Engineer: This site on the protein-export protein SecB, from Alphaproteobacteria, mixes hydrophobic and charged side chains on a largely helical surface. How does a binder cover the greasy parts while giving the polar groups suitable partners?

The target sequence is: MLAQYVKDLSFENPNAAKVFQALSNPEGPKPAIEVNVNVGARRMGEEAYEVDLKVTATSKVGEDTAFAVELLYAGLFGARNLPENMIEPFLLVQAPHILFPFARRIVADTVRDGGFSPLMLDPIDFAALYQQQRAAAAQQQPQQSGATSLGEIDLGEPQGNA

The starting design, a 76-residue minibinder, is: NREDLAAEIKATQDDLRILRGSQALLRRPGVAHIRENGSPEAAEFLRYFDALWREVRGKVRVELAQLQAALARVDQ

Computed backbone of the complex, before any changes:
Amino acid sequence: MLAQYVKDLSFENPNAAKVFQALSNPEGPKPAIEVNVNVGARRMGEEAYEVDLKVTATSKVGEDTAFAVELLYAGLFGARNLPENMIEPFLLVQAPHILFPFARRIVADTVRDGGFSPLMLDPIDFAALYQQQRAAAAQQQPQQSGATSLGEIDLGEPQGNA
Amino acid sequence: NREDLAAEIKATQDDLRILRGSQALLRRPGVAHIRENGSPEAAEFLRYFDALWREVRGKVRVELAQLQAALARVDQ
Repeated sequence: MLAQYVKDLSFENPNAAKVFQALSNPEGPKPAIEVNVNVGARRMGEEAYEVDLKVTATSKVGEDTAFAVELLYAGLFGARNLPENMIEPFLLVQAPHILFPFARRIVADTVRDGGFSPLMLDPIDFAALYQQQRAAAAQQQPQQSGATSLGEIDLGEPQGNA
Repeated sequence: NREDLAAEIKATQDDLRILRGSQALLRRPGVAHIRENGSPEAAEFLRYFDALWREVRGKVRVELAQLQAALARVDQ
């Protein structure tokens, strides 16, 4: 891995006082959290690839948004001497597994700094996700949008013009 | 906050388990032909991958140790 970096990070706490007052009531509504994670990969040079994890999380208490967080976390990977049939599995399985612990920590720290208990992301089986994508493609079924999916994948031509 | 630290420790332990499992995927039949070939390119790839996993697991272990030390101080 040549580098890892935050491409984008945002956090919103739009109803702070109302939400914190509601959370102090043991009889009040409990927080509900929705998380979406997407993996993207793109060719940046002859043997360089960028892999990113897009993590979005929204928490609600009753009808009110408690917080919303979005992280785009990326790593730059060299694939020198990697057999061509192994490039895609490396970028969509191994690279996401490498990046995920760091992305989880950033999300947890950001949510904690917002005044909430840290959001600890559940583990993701990127290998299973990759195998499901391959199985669906082999059946030639119409692609439908899923909650967690392999996102923007462009391994054809280099995208960096630096 | 003790409860927050315990949750962070558990998540970090899960990360280490997942990273070990991800490294073991290289032993599956779907990637076994790389080892079977025995080419200099295959050997270099395996060394790169092992070094990468070792580096990442090392960083996560340091984070875990820091969290565990923090929890121990709260329990005093």

Analyst: The structures and binding effects discussed here are all inferred by computation, not observed. The binder lays two helices on the site. In helix 1, Glu8 and Asp15 form salt bridges with target Arg112 and Arg104, respectively. In helix 2, Phe45, Phe49, Leu52, Trp53 and Val56 cover a strip that includes target Leu82, Phe90, Ile98 and Phe102, while Glu63 pairs with target Arg105.

Engineer: The first candidate is K10R, in helix 1, where Lys10 has no steady contact with the target. What happens?

Analyst: Predicted binding is unchanged, so the starting design remains the running best. The mutation preserves the positive charge, but this candidate's placement is too uncertain to say what Arg10 touches.

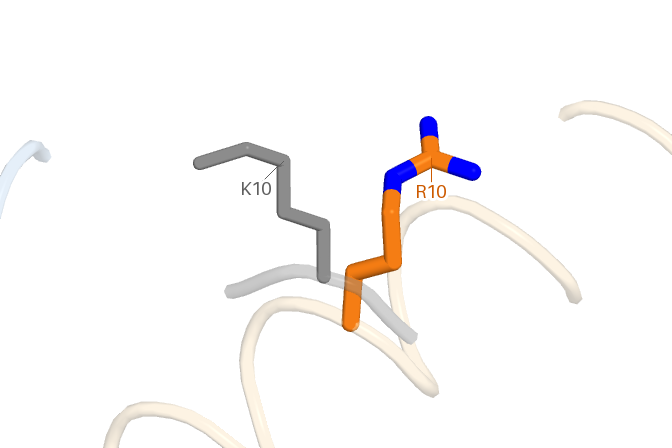
K10R is shown with no target residue in range, the old side chain gray and the new one orange, while blue marks target residues wherever close-ups include them. The close-ups each come from a single predicted structure, whose polar contacts are dashed; the description keeps to bonds found in a majority of the models.

Engineer: In helix 2, Lys59 rests against target Phe102. What does K59Y do?

Analyst: The modelled interface holds level, and lysine stays. Tyr59 still meets Phe102 and hydrogen-bonds to target Arg105. Elsewhere, binder Phe45 gains packing while binder Glu44 loses its hydrogen bond to target Asn81, so the changes may offset each other.

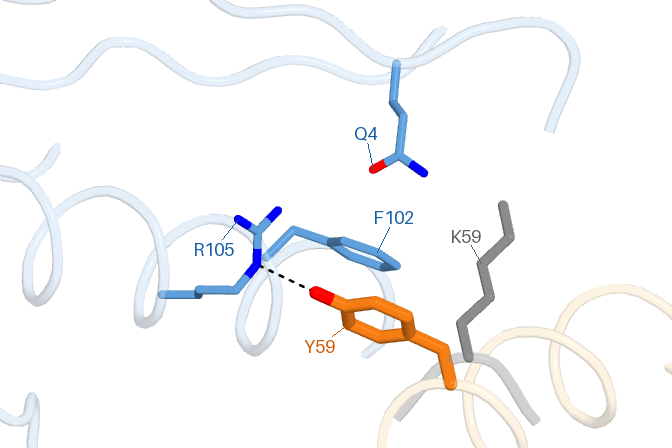
K59Y is shown with target Gln4, Phe102 and Arg105.

Engineer: Binder Glu8 pairs with target Arg112, touches target Met120 and sits near the like charge of target Asp109. How does E8D fare?

Analyst: Predicted binding is weaker, and Glu8 is retained. No reliable pose emerges. Aspartate has the same charge but is one methylene shorter, so it may struggle to reach the arginine.

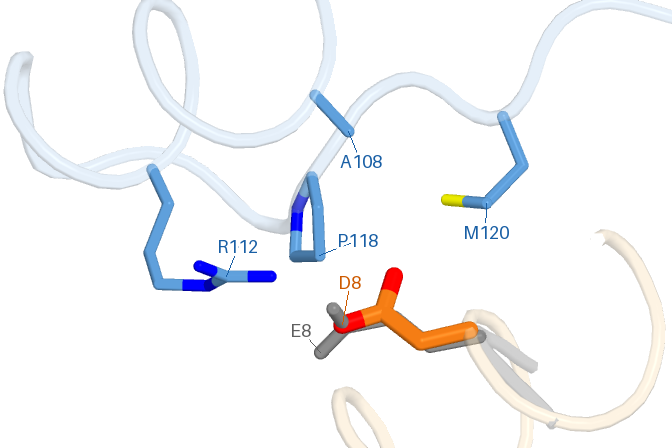
E8D is overlaid on the earlier design's pose, with target Ala108, Arg112, Pro118 and Met120.

Engineer: And I34L, in helix 1, where Ile34 lies against target Met86?

Analyst: Predicted binding stays about the same, and the mutation is not carried forward. Leu34 makes no lasting target contact, which suggests that the isoleucine's contact contributes little.

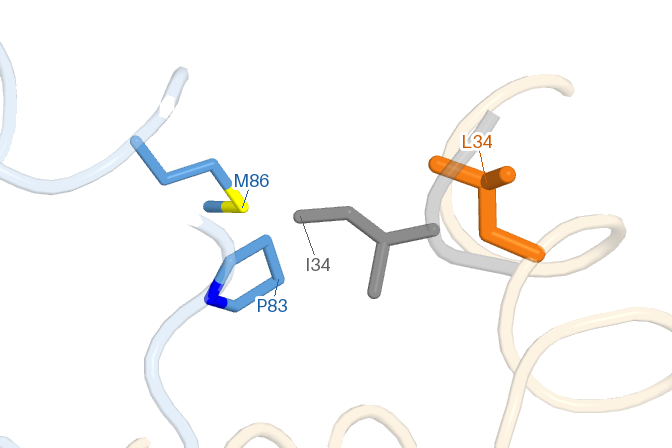
I34L appears beside target Pro83 and Met86.

Engineer: Val56, in helix 2, sits against target Ile98 and Phe102. What follows from V56F?

Analyst: The modelled interface deteriorates, so valine stays. The candidate cannot be placed with confidence, but a plausible explanation is that a phenyl ring is too large for the space valine occupies.

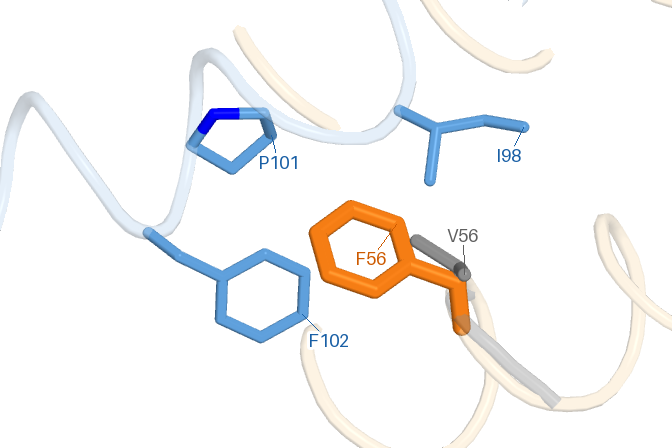
V56F is overlaid on the earlier design's pose, with target Ile98, Pro101 and Phe102.

Engineer: One turn away, binder Leu52 touches target Met1 and Ile98. What about L52Q?

Analyst: Predicted binding is reduced, and Leu52 is kept. The new contacts are uncertain. Burying a polar amide against those hydrophobic side chains would probably cost hydrogen bonds to water without replacing them.

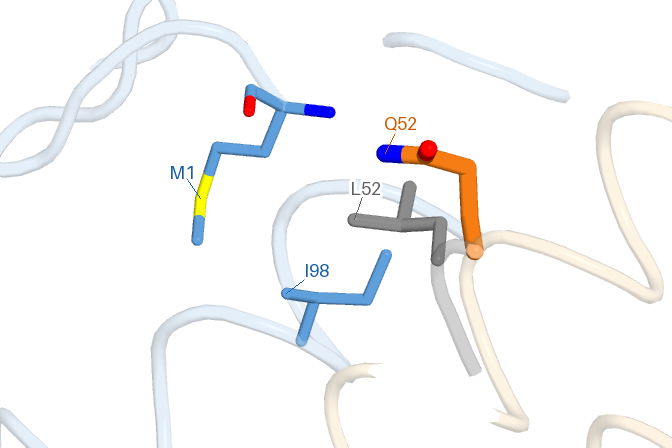
L52Q is shown with target Met1 and Ile98.

Engineer: Binder Ala11 lies against target Arg104 and makes a backbone hydrogen bond with it. Does A11G matter?

Analyst: It leaves predicted binding unchanged, and alanine remains. Glycine retains the backbone groups needed for such a bond, though without a dependable pose there is no telling whether it survives.

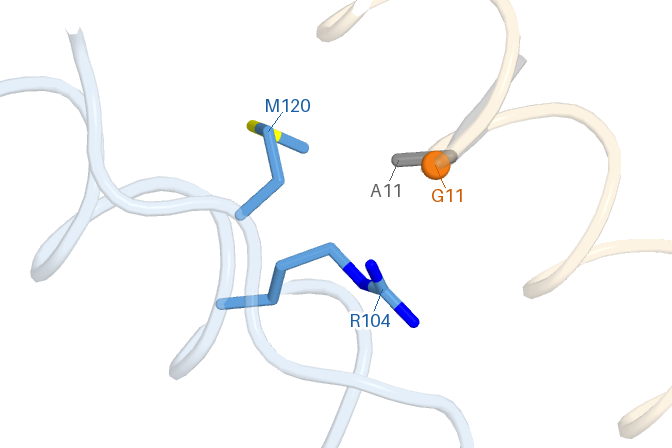
A11G appears with target Arg104 and Met120.

Engineer: Back at binder Ile34, next to target Met86, what does I34F give?

Analyst: Predicted binding is stronger, and this candidate becomes the running best. Phe34 keeps Met86 and also reaches Leu82 and Pro83 in a target loop. The broad ring seems to span hydrophobic surface that neither isoleucine nor leucine covers.

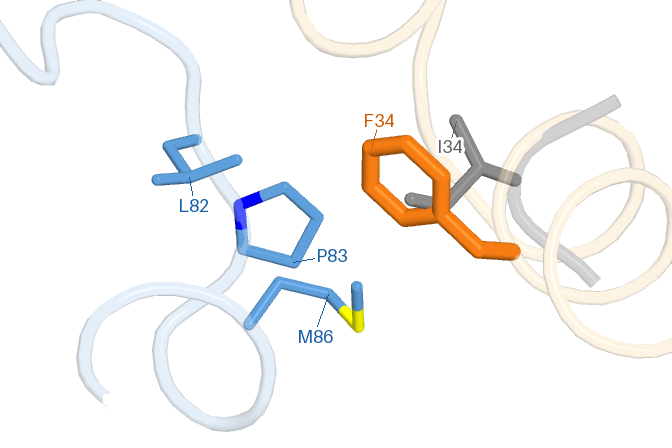
I34F is shown with target Leu82, Pro83 and Met86.

Engineer: Leu25, in helix 1, only grazes target Gln94. What happens with L25G?

Analyst: The modelled interface improves greatly, making I34F/L25G the running best. Gly25 itself hardly meets Gln94, but binder Leu26 now contacts target Met86 and Phe90, and binder His33 reaches target Pro83. Some contacts go, including binder Phe34 with Met86 and the hydrogen bond from binder Tyr48 to the backbone of target Met1. Glycine usually destabilizes a helix, so the gain may come from the loss of bulk letting its neighbours settle against the target.

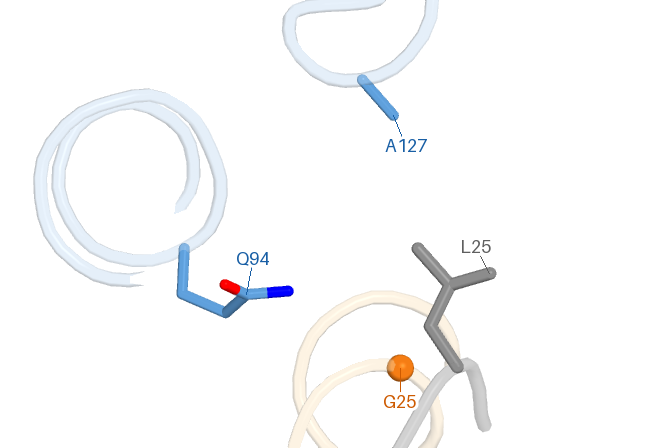
L25G is shown with target Gln94 and Ala127.

Engineer: In that design, Trp53 of helix 2 touches target Phe90, Gln94 and Ile98. How does W53M compare?

Analyst: Predicted binding is about equal, so the running best keeps tryptophan. Met53 holds Gln94 and Ile98 but not Phe90, and the binder shifts. Its Phe34 regains target Met86, while its Leu26 loses that residue and its His33 leaves target Pro83, apparently an even trade.

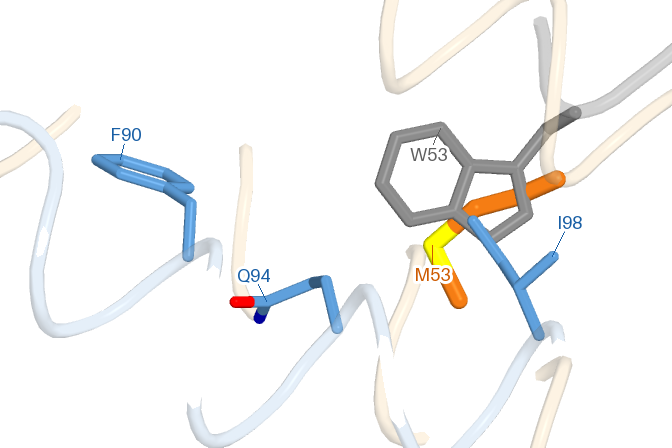
W53M appears with target Phe90, Gln94 and Ile98.

Engineer: Binder Phe34 now rests on target Pro83 alone. What is the effect of F34M?

Analyst: Predicted binding is weaker, and Phe34 stays. Met34 finds no stable contact with the target, much like leucine earlier. Aromatic faces pack well on proline rings, so shape probably counts here beyond simple hydrophobicity.

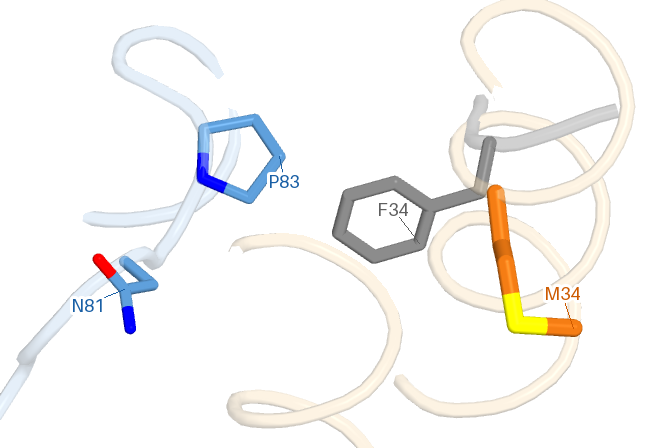
F34M is shown with target Asn81 and Pro83.

Engineer: Gly30, in helix 1, just brushes target Met86. What does G30L do?

Analyst: The modelled interface improves, and the running best becomes I34F/L25G/G30L. Leu30 packs against target Leu82, Pro83 and Met86. Binder His33 also gains Met86 and binder Tyr48 recovers its hydrogen bond, although binder Ile18 loses target Pro123. Leucine likely fills a hydrophobic gap, and may steady the helix too.

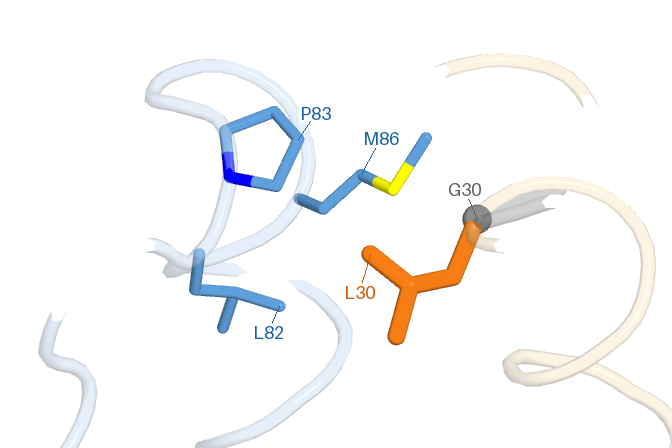
G30L appears with target Leu82, Pro83 and Met86.

Engineer: Binder Ala7 has only marginal contact with target Met120. And A7V?

Analyst: There is no real change in predicted binding, so alanine is retained. Val7 does pack against Met120, but this small addition near the end of the interface appears to count for little.

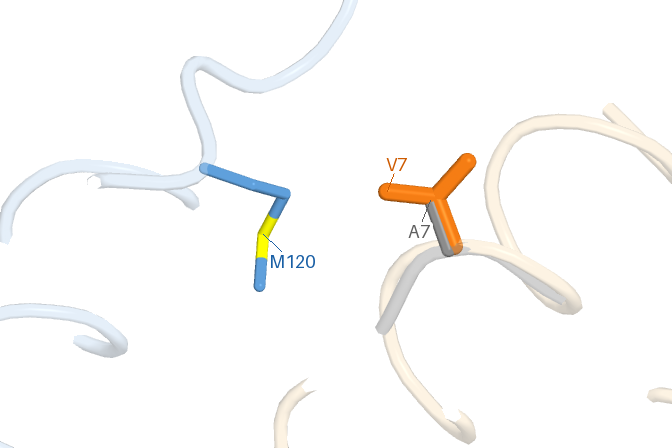
A7V is shown beside target Met120.

Engineer: Binder Leu26 lies against target Met86, Phe90 and Gln94. How does L26H come out?

Analyst: Predicted binding is reduced, and leucine stays. His26 touches target Val93 and Gln94, giving up Met86 and Phe90, and binder Ser22 loses its backbone hydrogen bond with Gln94. The more polar imidazole is probably a poor match for that greasy patch.

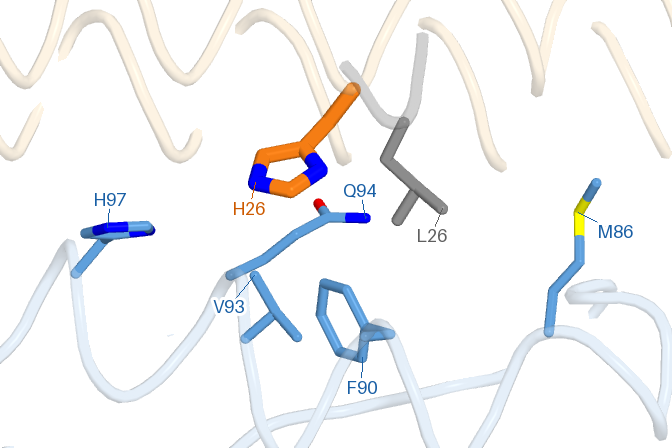
L26H is shown with target Met86, Phe90, Val93, Gln94 and His97.

Engineer: Asp15, in helix 1, touches target Pro101 and forms a salt bridge with target Arg104. What about D15E?

Analyst: The modelled interface deteriorates sharply, so Asp15 is kept. Glu15 still pairs with Arg104, but lies on target Pro123 instead of Pro101, and binder Ala11 loses both its packing and its hydrogen bond with Arg104. The extra methylene seems to preserve the charge pair at the expense of the geometry around it.

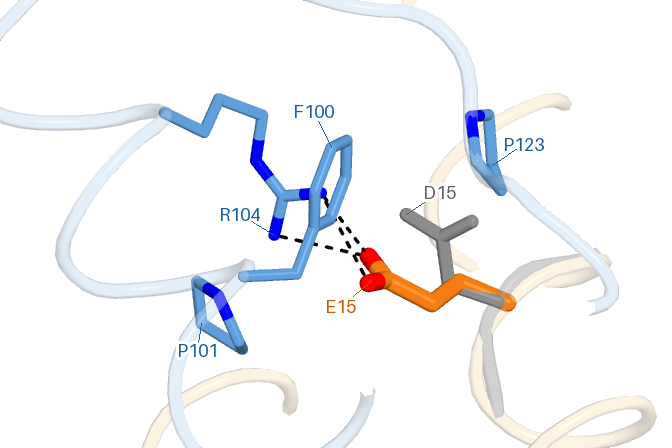
D15E is shown with the old binder overlaid on the new pose, near target Phe100, Pro101, Arg104 and Pro123.

Engineer: With Leu30 in place, binder Trp53 contacts target Gln94 and Ile98. What does W53M do in this setting?

Analyst: Predicted binding is improved, and the running best is now I34F/L25G/G30L/W53M. Met53 touches only Ile98, but binder Phe45 gains target Phe90 and binder Phe49 gains Gln94. Meanwhile binder Leu30 loses target Leu82, and binder Leu52 loses Phe90. A slimmer, flexible side chain may let the nearby rings seat better. The same mutation is neutral before G30L, so its value appears to depend on that background, for reasons the contacts leave unclear.

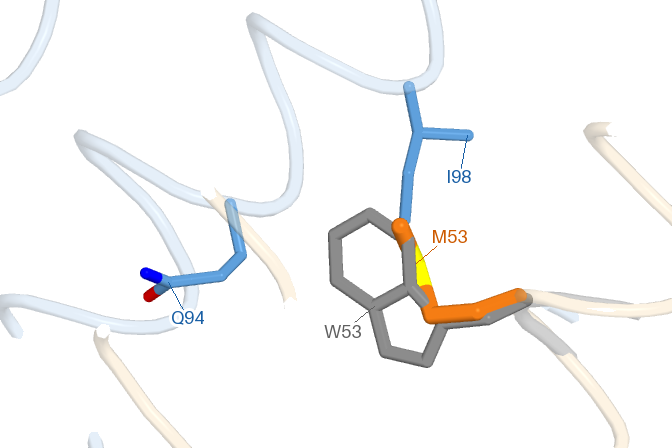
W53M appears with target Gln94 and Ile98.

Engineer: Near the start of helix 1, Asp4 rests on target Pro118. Does D4N make a difference?

Analyst: Predicted binding is unchanged, and aspartate remains. Asn4 meets the same proline, suggesting that this contact does not need a negative charge.

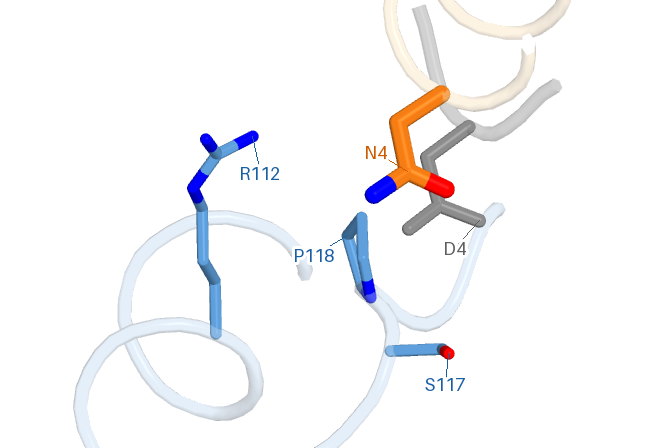
D4N is shown with target Arg112, Ser117 and Pro118.

Engineer: Binder Gly21 has no consistent partner on the target. What comes of G21D?

Analyst: The modelled interface is no better or worse, and glycine stays. Asp21 also lacks a partner, which may be why the charge is tolerated. Binder Leu30 regains target Leu82 without evident benefit.

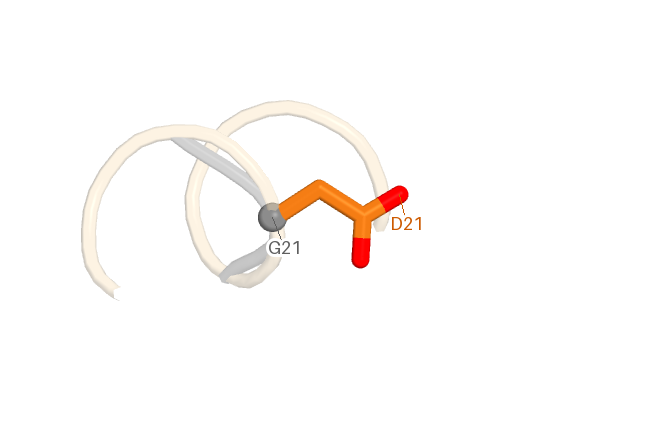
G21D is shown with no target residue near enough to draw.

Engineer: Binder Gly25 scarcely reaches target Gln94. How does G25S fare?

Analyst: Predicted binding holds steady, so the mutation is not adopted. Ser25 hydrogen-bonds to Gln94, and binder Leu30 again picks up target Leu82. The new bond may merely replace one to water. That serine matches glycine fits the idea that this position needs to be small.

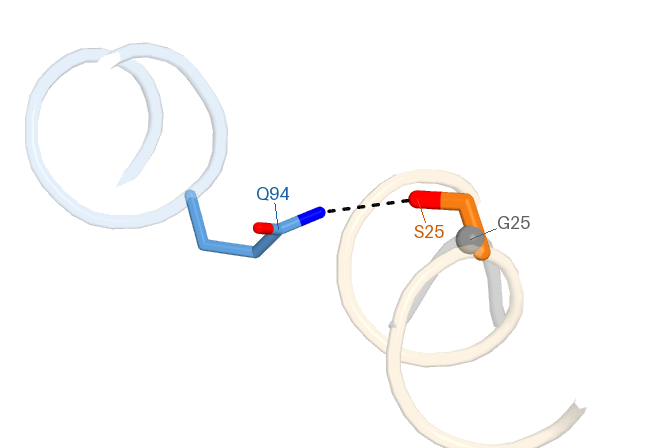
G25S appears beside target Gln94.

Engineer: Which design ranks highest overall?

Analyst: The one carrying L25G/G30L/I34F/W53M. Its predicted binding is much stronger than that of the starting design, and its interface is modelled with confidence.

Its sequence is: NREDLAAEIKATQDDLRILRGSQAGLRRPLVAHFRENGSPEAAEFLRYFDALMREVRGKVRVELAQLQAALARVDQ

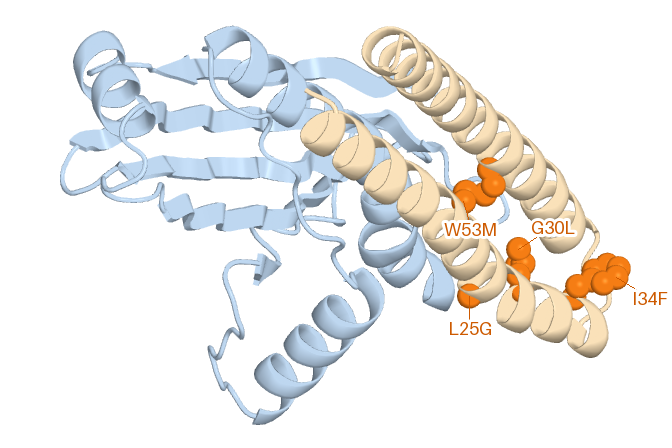
The whole final complex is shown with the target pale blue, the binder pale orange and the side chains that differ from the start as orange spheres.

Engineer: What does this target want from a binder, then?

Analyst: The predictions favor acids of the appropriate length on helix 1: glutamate at binder position 8 for target Arg112, and aspartate at 15 for target Arg104. Farther along, they favor a small residue at 25, with leucines at 26 and 30 to cover target Phe90, Met86 and Pro83. Phenylalanine is the preferred residue among those tried at 34, although it has no steady target contact in the final model.

On helix 2, they favor moderately sized hydrophobic side chains around target Ile98 and Phe102: Leu52, Val56 and, once Leu30 is present, Met53. Binder Phe45 and Phe49 cover target Phe90, and binder Glu63 pairs with target Arg105, though no candidate tests those positions.

The changes to avoid, by these predictions, are polar residues at binder positions 26 and 52, bulk at 25 and 56, and swapping one acid for the other at 8 or 15. An extra contact or hydrogen bond, as at 7, 25 or 59, is not enough in itself to strengthen predicted binding.